# Side-chain chemistry at the surface of RsfS

The site on RsfS, a ribosomal silencing factor from Bacilli, posed a problem of mixed chemistry. Aromatic and aliphatic side chains lay close to acidic residues and exposed loop backbone. A binder had to cover the nonpolar surface without stripping water from polar groups and leaving them unpaired.

Target sequence: MTTALDVNTVLETAVKAIDGKKANNIVALDMRNVSLMADYFVIADAASNRQVQAIVTEVKDKVQAAGGEVKLIEGFQSADWVLVDLGDVIVHVFSTEQRDFYNLERLWHDAPYVDLTTLLIAD

Starting minibinder, 67 residues: HPPMTLEEAVKDILEELLELAKEKGVSKEELEKEIREQLEAAGLGEYEKYLPVFKGLMKLWIHRKAQ

Modelled complex:
């Protein structure tokens, strides 16, 4: 594999992995004009800590299989809020209660939503 | 309770992450500057609520600087 995976491929791979594990409320924020850390945040929640862990594991496995790098995972053990650093994409997987409490979309309300319609058409 | 100020939030995050920063070769001054920039960019003023969010993001930033 080459040294860098395209950011759009990383984003699509992460979103599809999250959706494949039946996460709730999957959104992506375009952070390019808002955050110093990444091009995109992907945010989702799940009903149990075990499901949060399953989602995070799937993201890691699918991104690595596509040739991407998982730079860091924080919070995996407690799994009420897990951060996955994919470089230009940062994935946030919450328990539903923690997502409602933090409401990260409000924190960065100036960030445009990314249109995920084609990635999530499985409905 | 009075709301946590920006400077109180910077101090809280810095104190928690300073040992990690030292381990990764990131100076206290560099870490403090980035914490402040991240908190100011968010612009919310509800710092106490969001401390865990910024602590998580700053851990990512520290690891990135070490690379």
């Amino acid at each position: 594999m080459t040294t860098a995976l395209d950011v759009n491929t990383v984003l699509e791979t992460a979103v599809k992995a999250i959706d494949g594990k039946k996460a709730n409320n999957i959104v992506a924020l375009d952070m390019r004009n808002v955050s110093l850390m990444a091009d995109y945040f992907v945010i989702a929640d799940a009903a149990s800590n075990r499901q949060v862990q399953a989602i995070v594991t799937e993201v890691k496995d699918k991104v690595q299989a596509a040739g991407g790098e998982v730079k860091l995972i924080e919070g995996f053990q407690s799994a009420d809020w897990v951060l996955v650093d994919l470089g230009d994409v940062i994935v946030h997987v919450f328990s539903t209660e923690q997502r409602d409490f933090y409401n990260l979309e409000r924190l960065w309300h100036d960030a445009p939503y990314v249109d995920l319609t084609t990635l999530l058409i499985a409905d | 309770h009075p709301p946590m100020t920006l400077e109180e939030a910077v101090k809280d995050i810095l104190e928690e992450l300073l040992e990690l920063a030292k381990e990764k070769g990131v100076s206290k001054e560099e870490l403090e500057k980035e914490i402040r920039e991240q908190l100011e960019a968010a612009g919310l003023g509800e710092y106490e609520k969001y401390l865990p969010v910024f602590k998580g993001l700053m851990k990512l930033w520290i690891h990135r600087k070490a690379q």

The binder met the site mainly through its third helix, with further contacts from helix 2 and the loop between them. A script chose the mutations, making each variant from the running best. All structures and changes in binding were computed predictions, and none was confirmed by measurement.

## 1. Ala41 to Arg and His63 to Asn

Binder Ala41, in helix 2, grazed target Val34, while binder His63, in helix 3, rested on target Leu72. With Arg41 and Asn63 installed, the design was predicted to be a superior binder, and both were carried forward.

Asn63 kept the packing and added a hydrogen bond to the backbone of target Lys71. Arg41 only brushed target Val34 and Leu36, and binder Glu46 lost its salt bridge to target Arg106. Neither mutation could be credited alone.

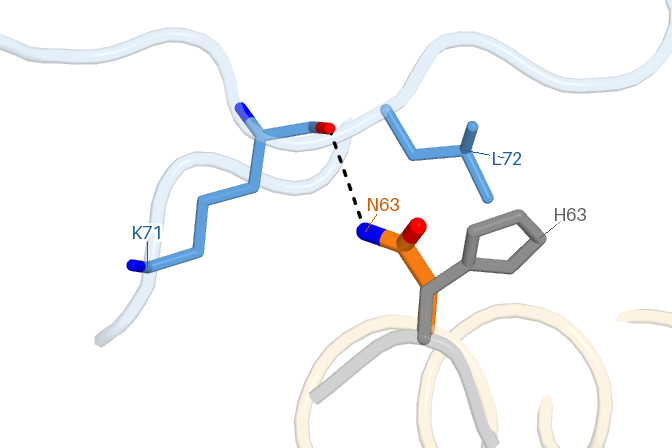
His63 to Asn beside target Lys71 and Leu72, with the old side chain gray, the new one orange and target residues blue. Dashes in these pictures mark polar contacts in a single prediction; a bond that most other predictions lack is treated as absent in the text.

## 2. Leu44 to Pro

Binder Leu44, in the connecting loop, lay against target Leu107. Swapped into the running best, proline boosted predicted binding and was kept.

Pro44 made no lasting target contact, but binder Arg41 now packed against target Leu107 and Trp108 and formed a salt bridge with Asp110. Proline restricts the backbone, so it may have favored a loop shape that positioned the arginine.

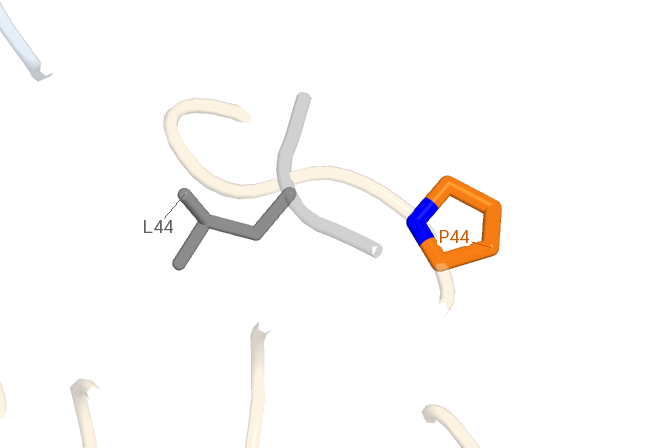
Leu44 to Pro, with the old binder laid onto the new pose and no target residue near enough to draw.

## 3. Gly56 to Arg

Binder Gly56, in helix 3, scarcely reached target Leu83. The arginine variant was expected to bind far more tightly, and it became the running best.

Arg56 lay across target Glu74, Trp81 and Leu83, hydrogen-bonded to the backbone of Glu74 and Trp81, and paired with the Glu74 carboxylate. A side chain here probably filled empty space, and replacing flexible glycine may also have steadied the helix.

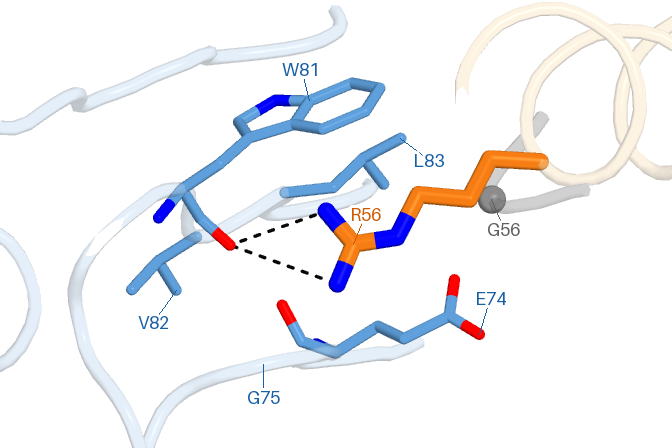
Gly56 to Arg among target Glu74, Trp81 and Leu83.

## 4. Tyr50 to Met

Binder Tyr50, in helix 3, packed against target Tyr102 and Leu107 and hydrogen-bonded to Arg106 and the Tyr102 backbone. The change to methionine was about neutral for predicted binding and was not adopted.

Met50 preserved the packing without the hydrogen bonds, suggesting that nonpolar coverage was this position's main contribution.

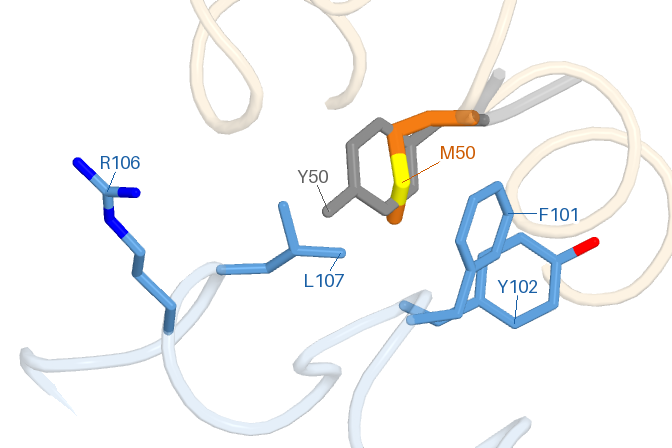
Tyr50 to Met near target Tyr102, Arg106 and Leu107.

## 5. Glu46 to Asp and Lys49 to Ala

In the running best, the binder's loop residue Glu46 again paired with target Arg106. Binder Lys49, in helix 3, touched target Phe101 and hydrogen-bonded to its backbone. The double variant was expected to bind far more weakly and was dropped.

Neither shorter side chain held a steady contact, and binder Arg41 slipped off target Leu107 and Trp108. Lost reach was a likely cause, although the mutations' separate effects were unknown.

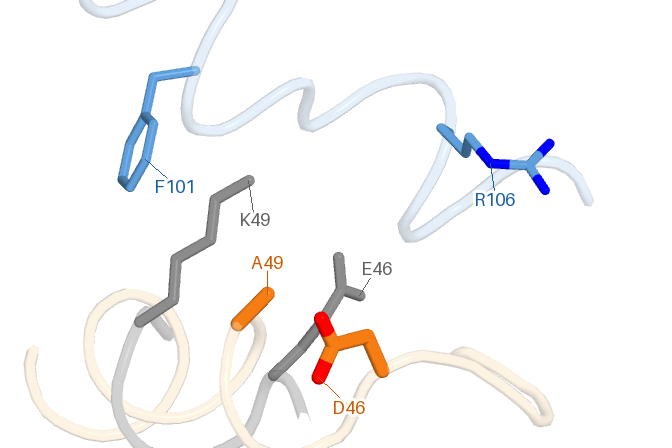
Lys49 to Ala and Glu46 to Asp, with target Phe101 and Arg106.

## 6. Arg41 to Ile and Val53 to Met

Binder Arg41 packed against target Leu107 and Trp108, bonded to the Leu107 backbone and paired with Asp110. Binder Val53, in helix 3, sat among target Trp81, Tyr102 and Leu104. With both mutations installed, the design was modelled as a far inferior binder and was set aside.

Ile41 retained only the packing, while Met53 traded target Tyr102 and Leu104 for Leu107 and Trp108. Either change could have contributed.

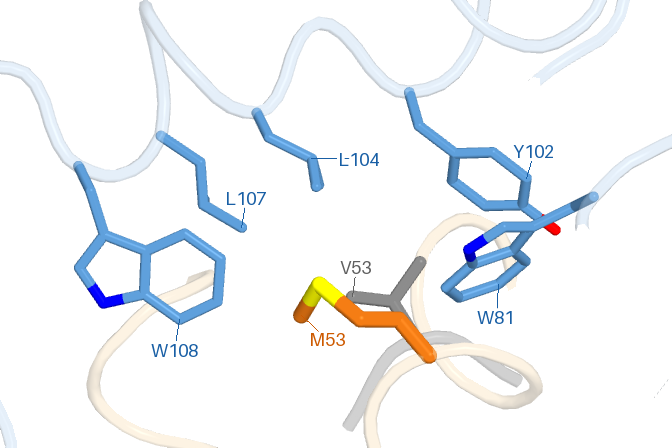
Val53 to Met among target Trp81, Tyr102, Leu104, Leu107 and Trp108.

## 7. Arg56 to Gln

Binder Arg56 made polar and packing contacts with target Glu74 and Trp81 and also covered Leu83. Swapped into the running best, glutamine left predicted binding about the same, so arginine stayed.

Gln56 still packed against target Glu74 and Trp81, but without the salt bridge or hydrogen bonds. The earlier gain over glycine therefore probably owed more to packing or helix stability than to charge.

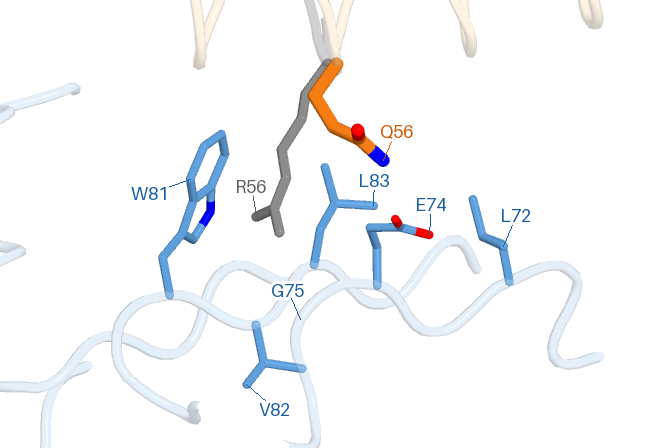
Arg56 to Gln beside target Glu74, Trp81 and Leu83.

## 8. Arg41 to Met

Binder Arg41 lay along target Leu107 and Trp108 and reached Asp110. Methionine, also long but uncharged, amounted to a large predicted loss for binding and was not kept.

Met41 maintained the packing but made neither the backbone hydrogen bond nor the salt bridge. Nonpolar contact alone apparently could not replace arginine here.

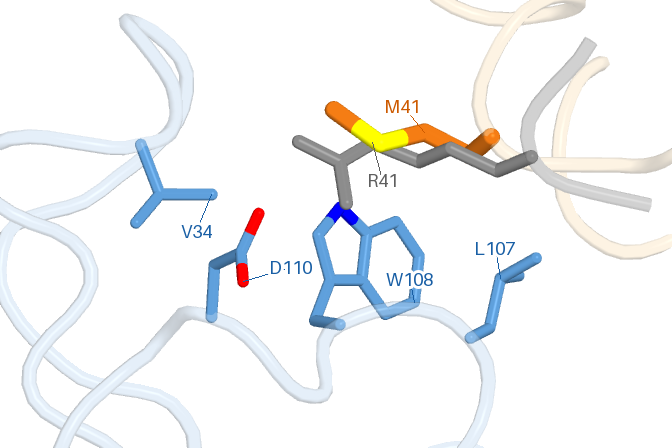
Arg41 to Met near target Leu107, Trp108 and Asp110.

## 9. Arg41 to Lys

Binder Arg41 offered a positive charge to target Asp110, and lysine carries the same charge. The change hurt predicted binding greatly and was discarded.

Lys41 packed only against target Trp108, with no salt bridge or backbone bond. Charge alone seemed insufficient, perhaps because arginine's flat guanidinium group reaches farther and donates hydrogen bonds in several directions.

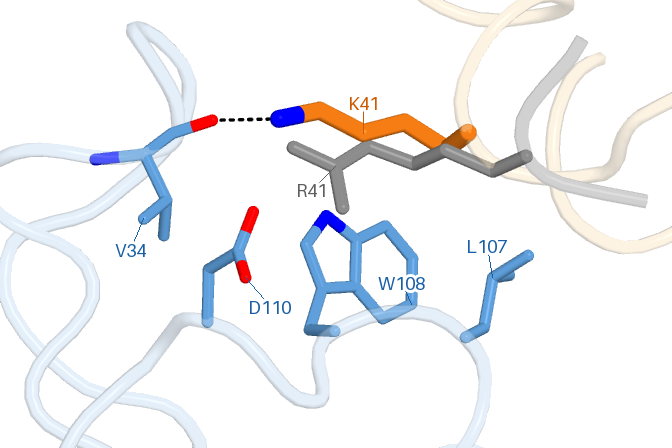
Arg41 to Lys with target Leu107, Trp108 and Asp110.

## 10. Arg41 to Ile

Isoleucine now replaced binder Arg41, the partner of target Leu107, Trp108 and Asp110, as a single mutation. This variant was expected to bind more weakly than the running best, which stood.

Ile41 again supplied packing without polar bonds. The loss was smaller than in variant 6, suggesting that Val53 to Met had done additional harm there.

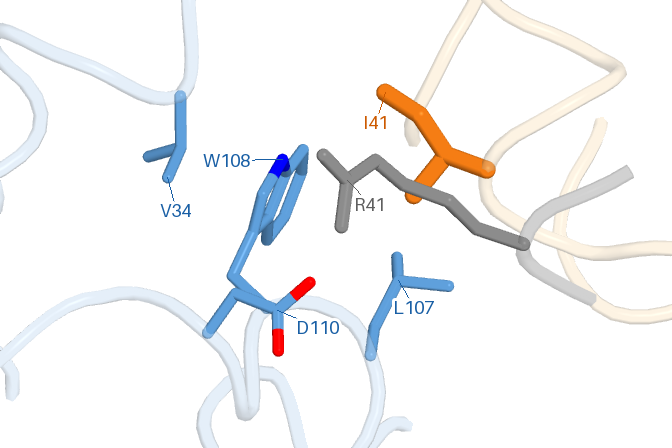
Arg41 to Ile beside target Leu107, Trp108 and Asp110.

## 11. Arg41 to Val and Lys65 to Gly

Binder Arg41 engaged target Leu107, Trp108 and Asp110, while binder Lys65, late in helix 3, leaned on target Leu36. With both mutations installed, the design was predicted to be inferior and was dropped.

Val41 kept only the packing, and Gly65 had no steady contact. Binder Arg64 also lost its bonds to target Asp88 and the Leu36 backbone. The cost could not be assigned to either mutation.

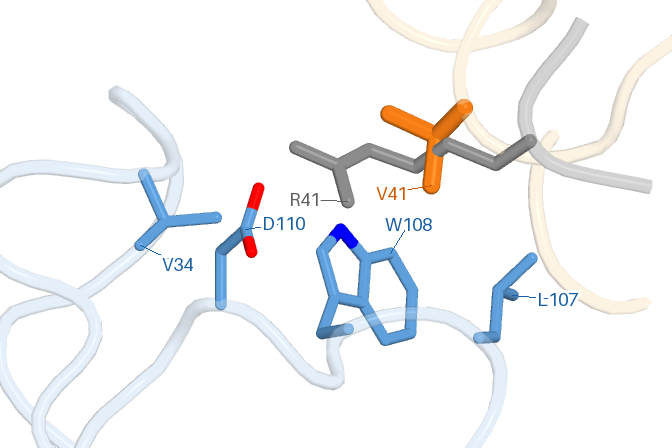
Arg41 to Val near target Leu107, Trp108 and Asp110.

## 12. Pro52 to Thr

Binder Pro52, early in helix 3, only skimmed target Trp81 and Tyr102. Swapped into the running best, threonine impaired computed binding, so proline remained.

Thr52 touched the same residues just as lightly, so local contacts did not explain the result. Binder Lys59 lost its salt bridge to target Glu74, possibly through a shift of the helix.

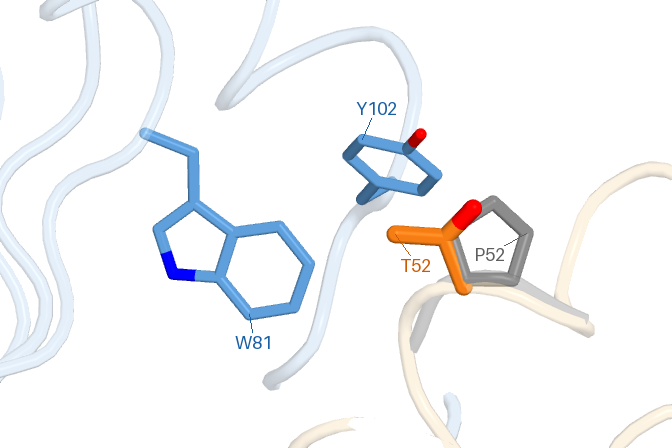
Pro52 to Thr beside target Trp81 and Tyr102.

## 13. Arg41 to Pro

Binder Arg41 extended from helix 2 to target Leu107, Trp108 and Asp110. Proline here was a large loss for modelled binding and was rejected.

Pro41 made no stable target contact. Lacking a backbone amide hydrogen, it may also have disturbed the helix, a risk it had not posed in the loop at binder position 44.

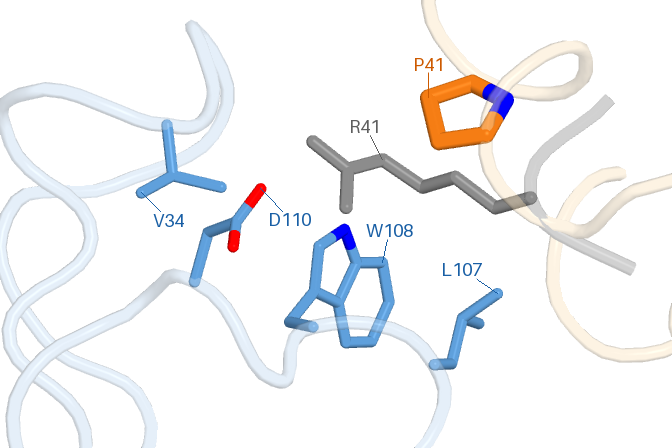
Arg41 to Pro with target Leu107, Trp108 and Asp110.

## 14. Arg41 to Ala and Arg64 to Lys

Binder Arg41 held target Leu107, Trp108 and Asp110. Binder Arg64, in helix 3, lay along target Leu36, Met37 and Ala38, bonded to the Leu36 backbone and paired with Asp39 and Asp88. The double change hurt predicted binding and was not carried forward.

Ala41 retained only packing, while Lys64 turned to target Asp85 and the Gly87 backbone. These new partners apparently did not offset the combined losses.

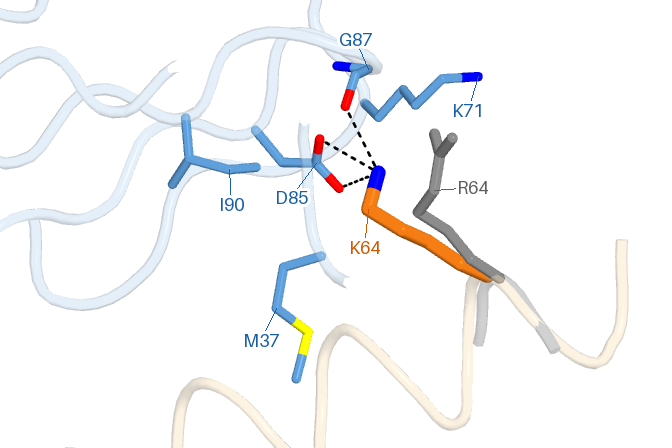
Arg64 to Lys near target Met37, Asp85 and Gly87, with the old binder laid onto the new pose.

## 15. Val53 to Ile

Binder Val53 nestled among target Trp81, Tyr102 and Leu104. The isoleucine variant, larger by one carbon, was expected to bind far more weakly, and valine stayed.

Ile53 touched the same residues, but binder Phe54 left target Trp108 and binder Arg64 changed partners. Together with variant 6, this suggested a tight space where extra bulk displaced the helix.

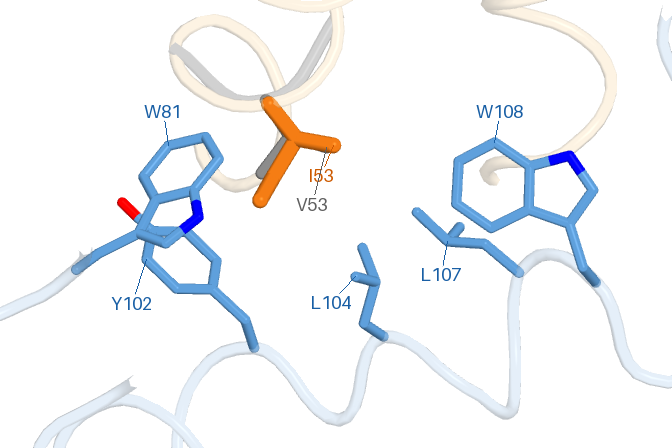
Val53 to Ile among target Trp81, Tyr102 and Leu104.

## 16. Arg64 to Gly

Binder Arg64 linked the target loops carrying Leu36, Asp39 and Asp88. With glycine installed, the design was computed to be an inferior binder and was set aside.

Gly64 held no steady contact. Leaving the acidic loops without their positive partner probably accounted for the loss, perhaps along with a looser helix end.

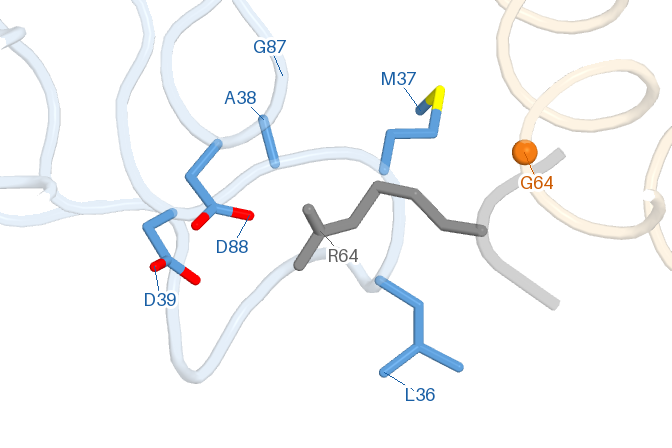
Arg64 to Gly beside target Leu36, Asp39 and Asp88.

## 17. Arg41 to Asn

Binder Arg41 made its polar bonds to target Asp110 and the Leu107 backbone. Swapped into the running best, asparagine sharply impaired predicted binding and was not kept.

Asn41 packed against target Leu107 and Trp108 but made neither bond. Although polar, it probably lacked the necessary combination of reach and charge.

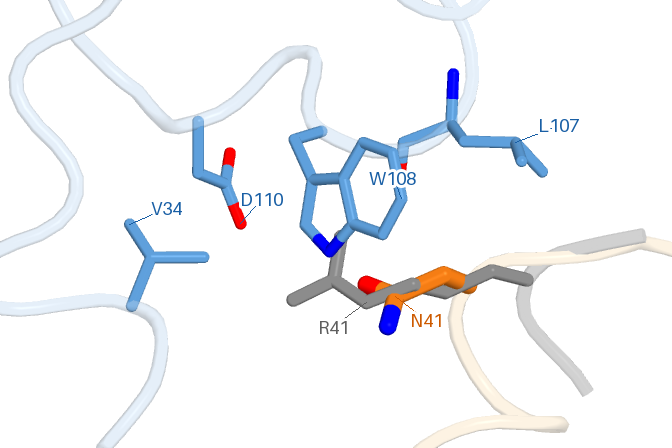
Arg41 to Asn near target Leu107, Trp108 and Asp110.

## 18. Leu60 to Asn

Binder Leu60, in helix 3, covered Asp85 and Ile90 on the target's strands. Asparagine represented a large predicted loss for binding, so leucine remained.

Asn60 hydrogen-bonded to target Asp85 and touched Leu72, but lost Ile90. A new hydrogen bond largely replaces one with water, and it probably could not repay the lost hydrophobic contact.

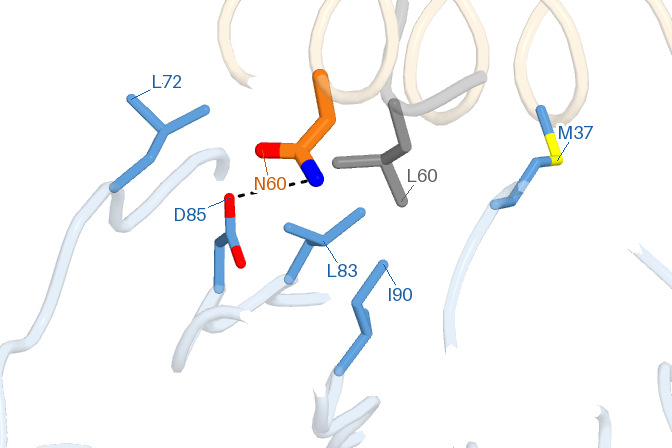
Leu60 to Asn with target Leu72, Asp85 and Ile90.

## 19. Ala42 to Asn

Binder Ala42, in helix 2, lightly touched target Arg106 and Leu107. The change to asparagine hurt modelled binding severely and was discarded.

Asn42 packed against target Leu107, while binder Arg41 lost its hold on that residue and on target Trp108. The larger side chain seemed to crowd out its neighbor.

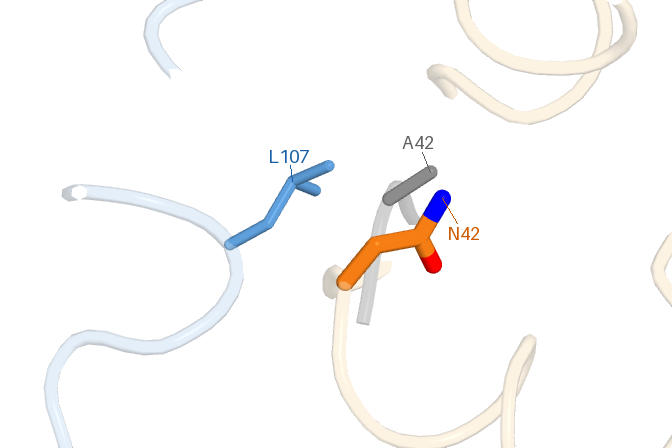
Ala42 to Asn beside target Leu107.

## What the target wanted from a binder

The overall best was variant 3, which carried Ala41 to Arg, Leu44 to Pro, Gly56 to Arg and His63 to Asn. It was predicted to bind far better than the start, and its interface was modelled with confidence.

Final sequence: HPPMTLEEAVKDILEELLELAKEKGVSKEELEKEIREQLERAGPGEYEKYLPVFKRLMKLWINRKAQ

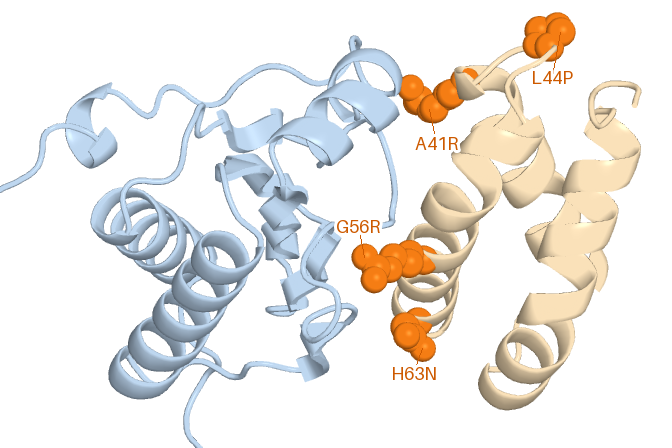
The final complex, with the target pale blue, the binder pale orange and side chains that differ from the start as orange spheres.

The predictions favored a closely fitted nonpolar center on helix 3, with valine at binder position 53 against target Trp81, Tyr102 and Leu104, and leucine at 60 over target Ile90. Binder positions 50 and 56 were more tolerant when packing remained, accepting Tyr or Met and Arg or Gln, respectively.

Around that center, they favored long, charged side chains. Binder Arg41 combined packing with bonds to target Asp110 and the Leu107 backbone, and no replacement tried matched it. Binder Arg64 served target Asp39 and Asp88, while binder Glu46 and Lys49, tested only together, reached target Arg106 and Phe101. Proline was preferred at binder positions 44 and 52 despite little direct contact.

On the binder, the predictions disfavored extra bulk at 42 or 53, a small polar residue at 60, glycine at 56 or 64, and shortening the charged side chains at the rim, even when, as with lysine at 41, the charge was preserved.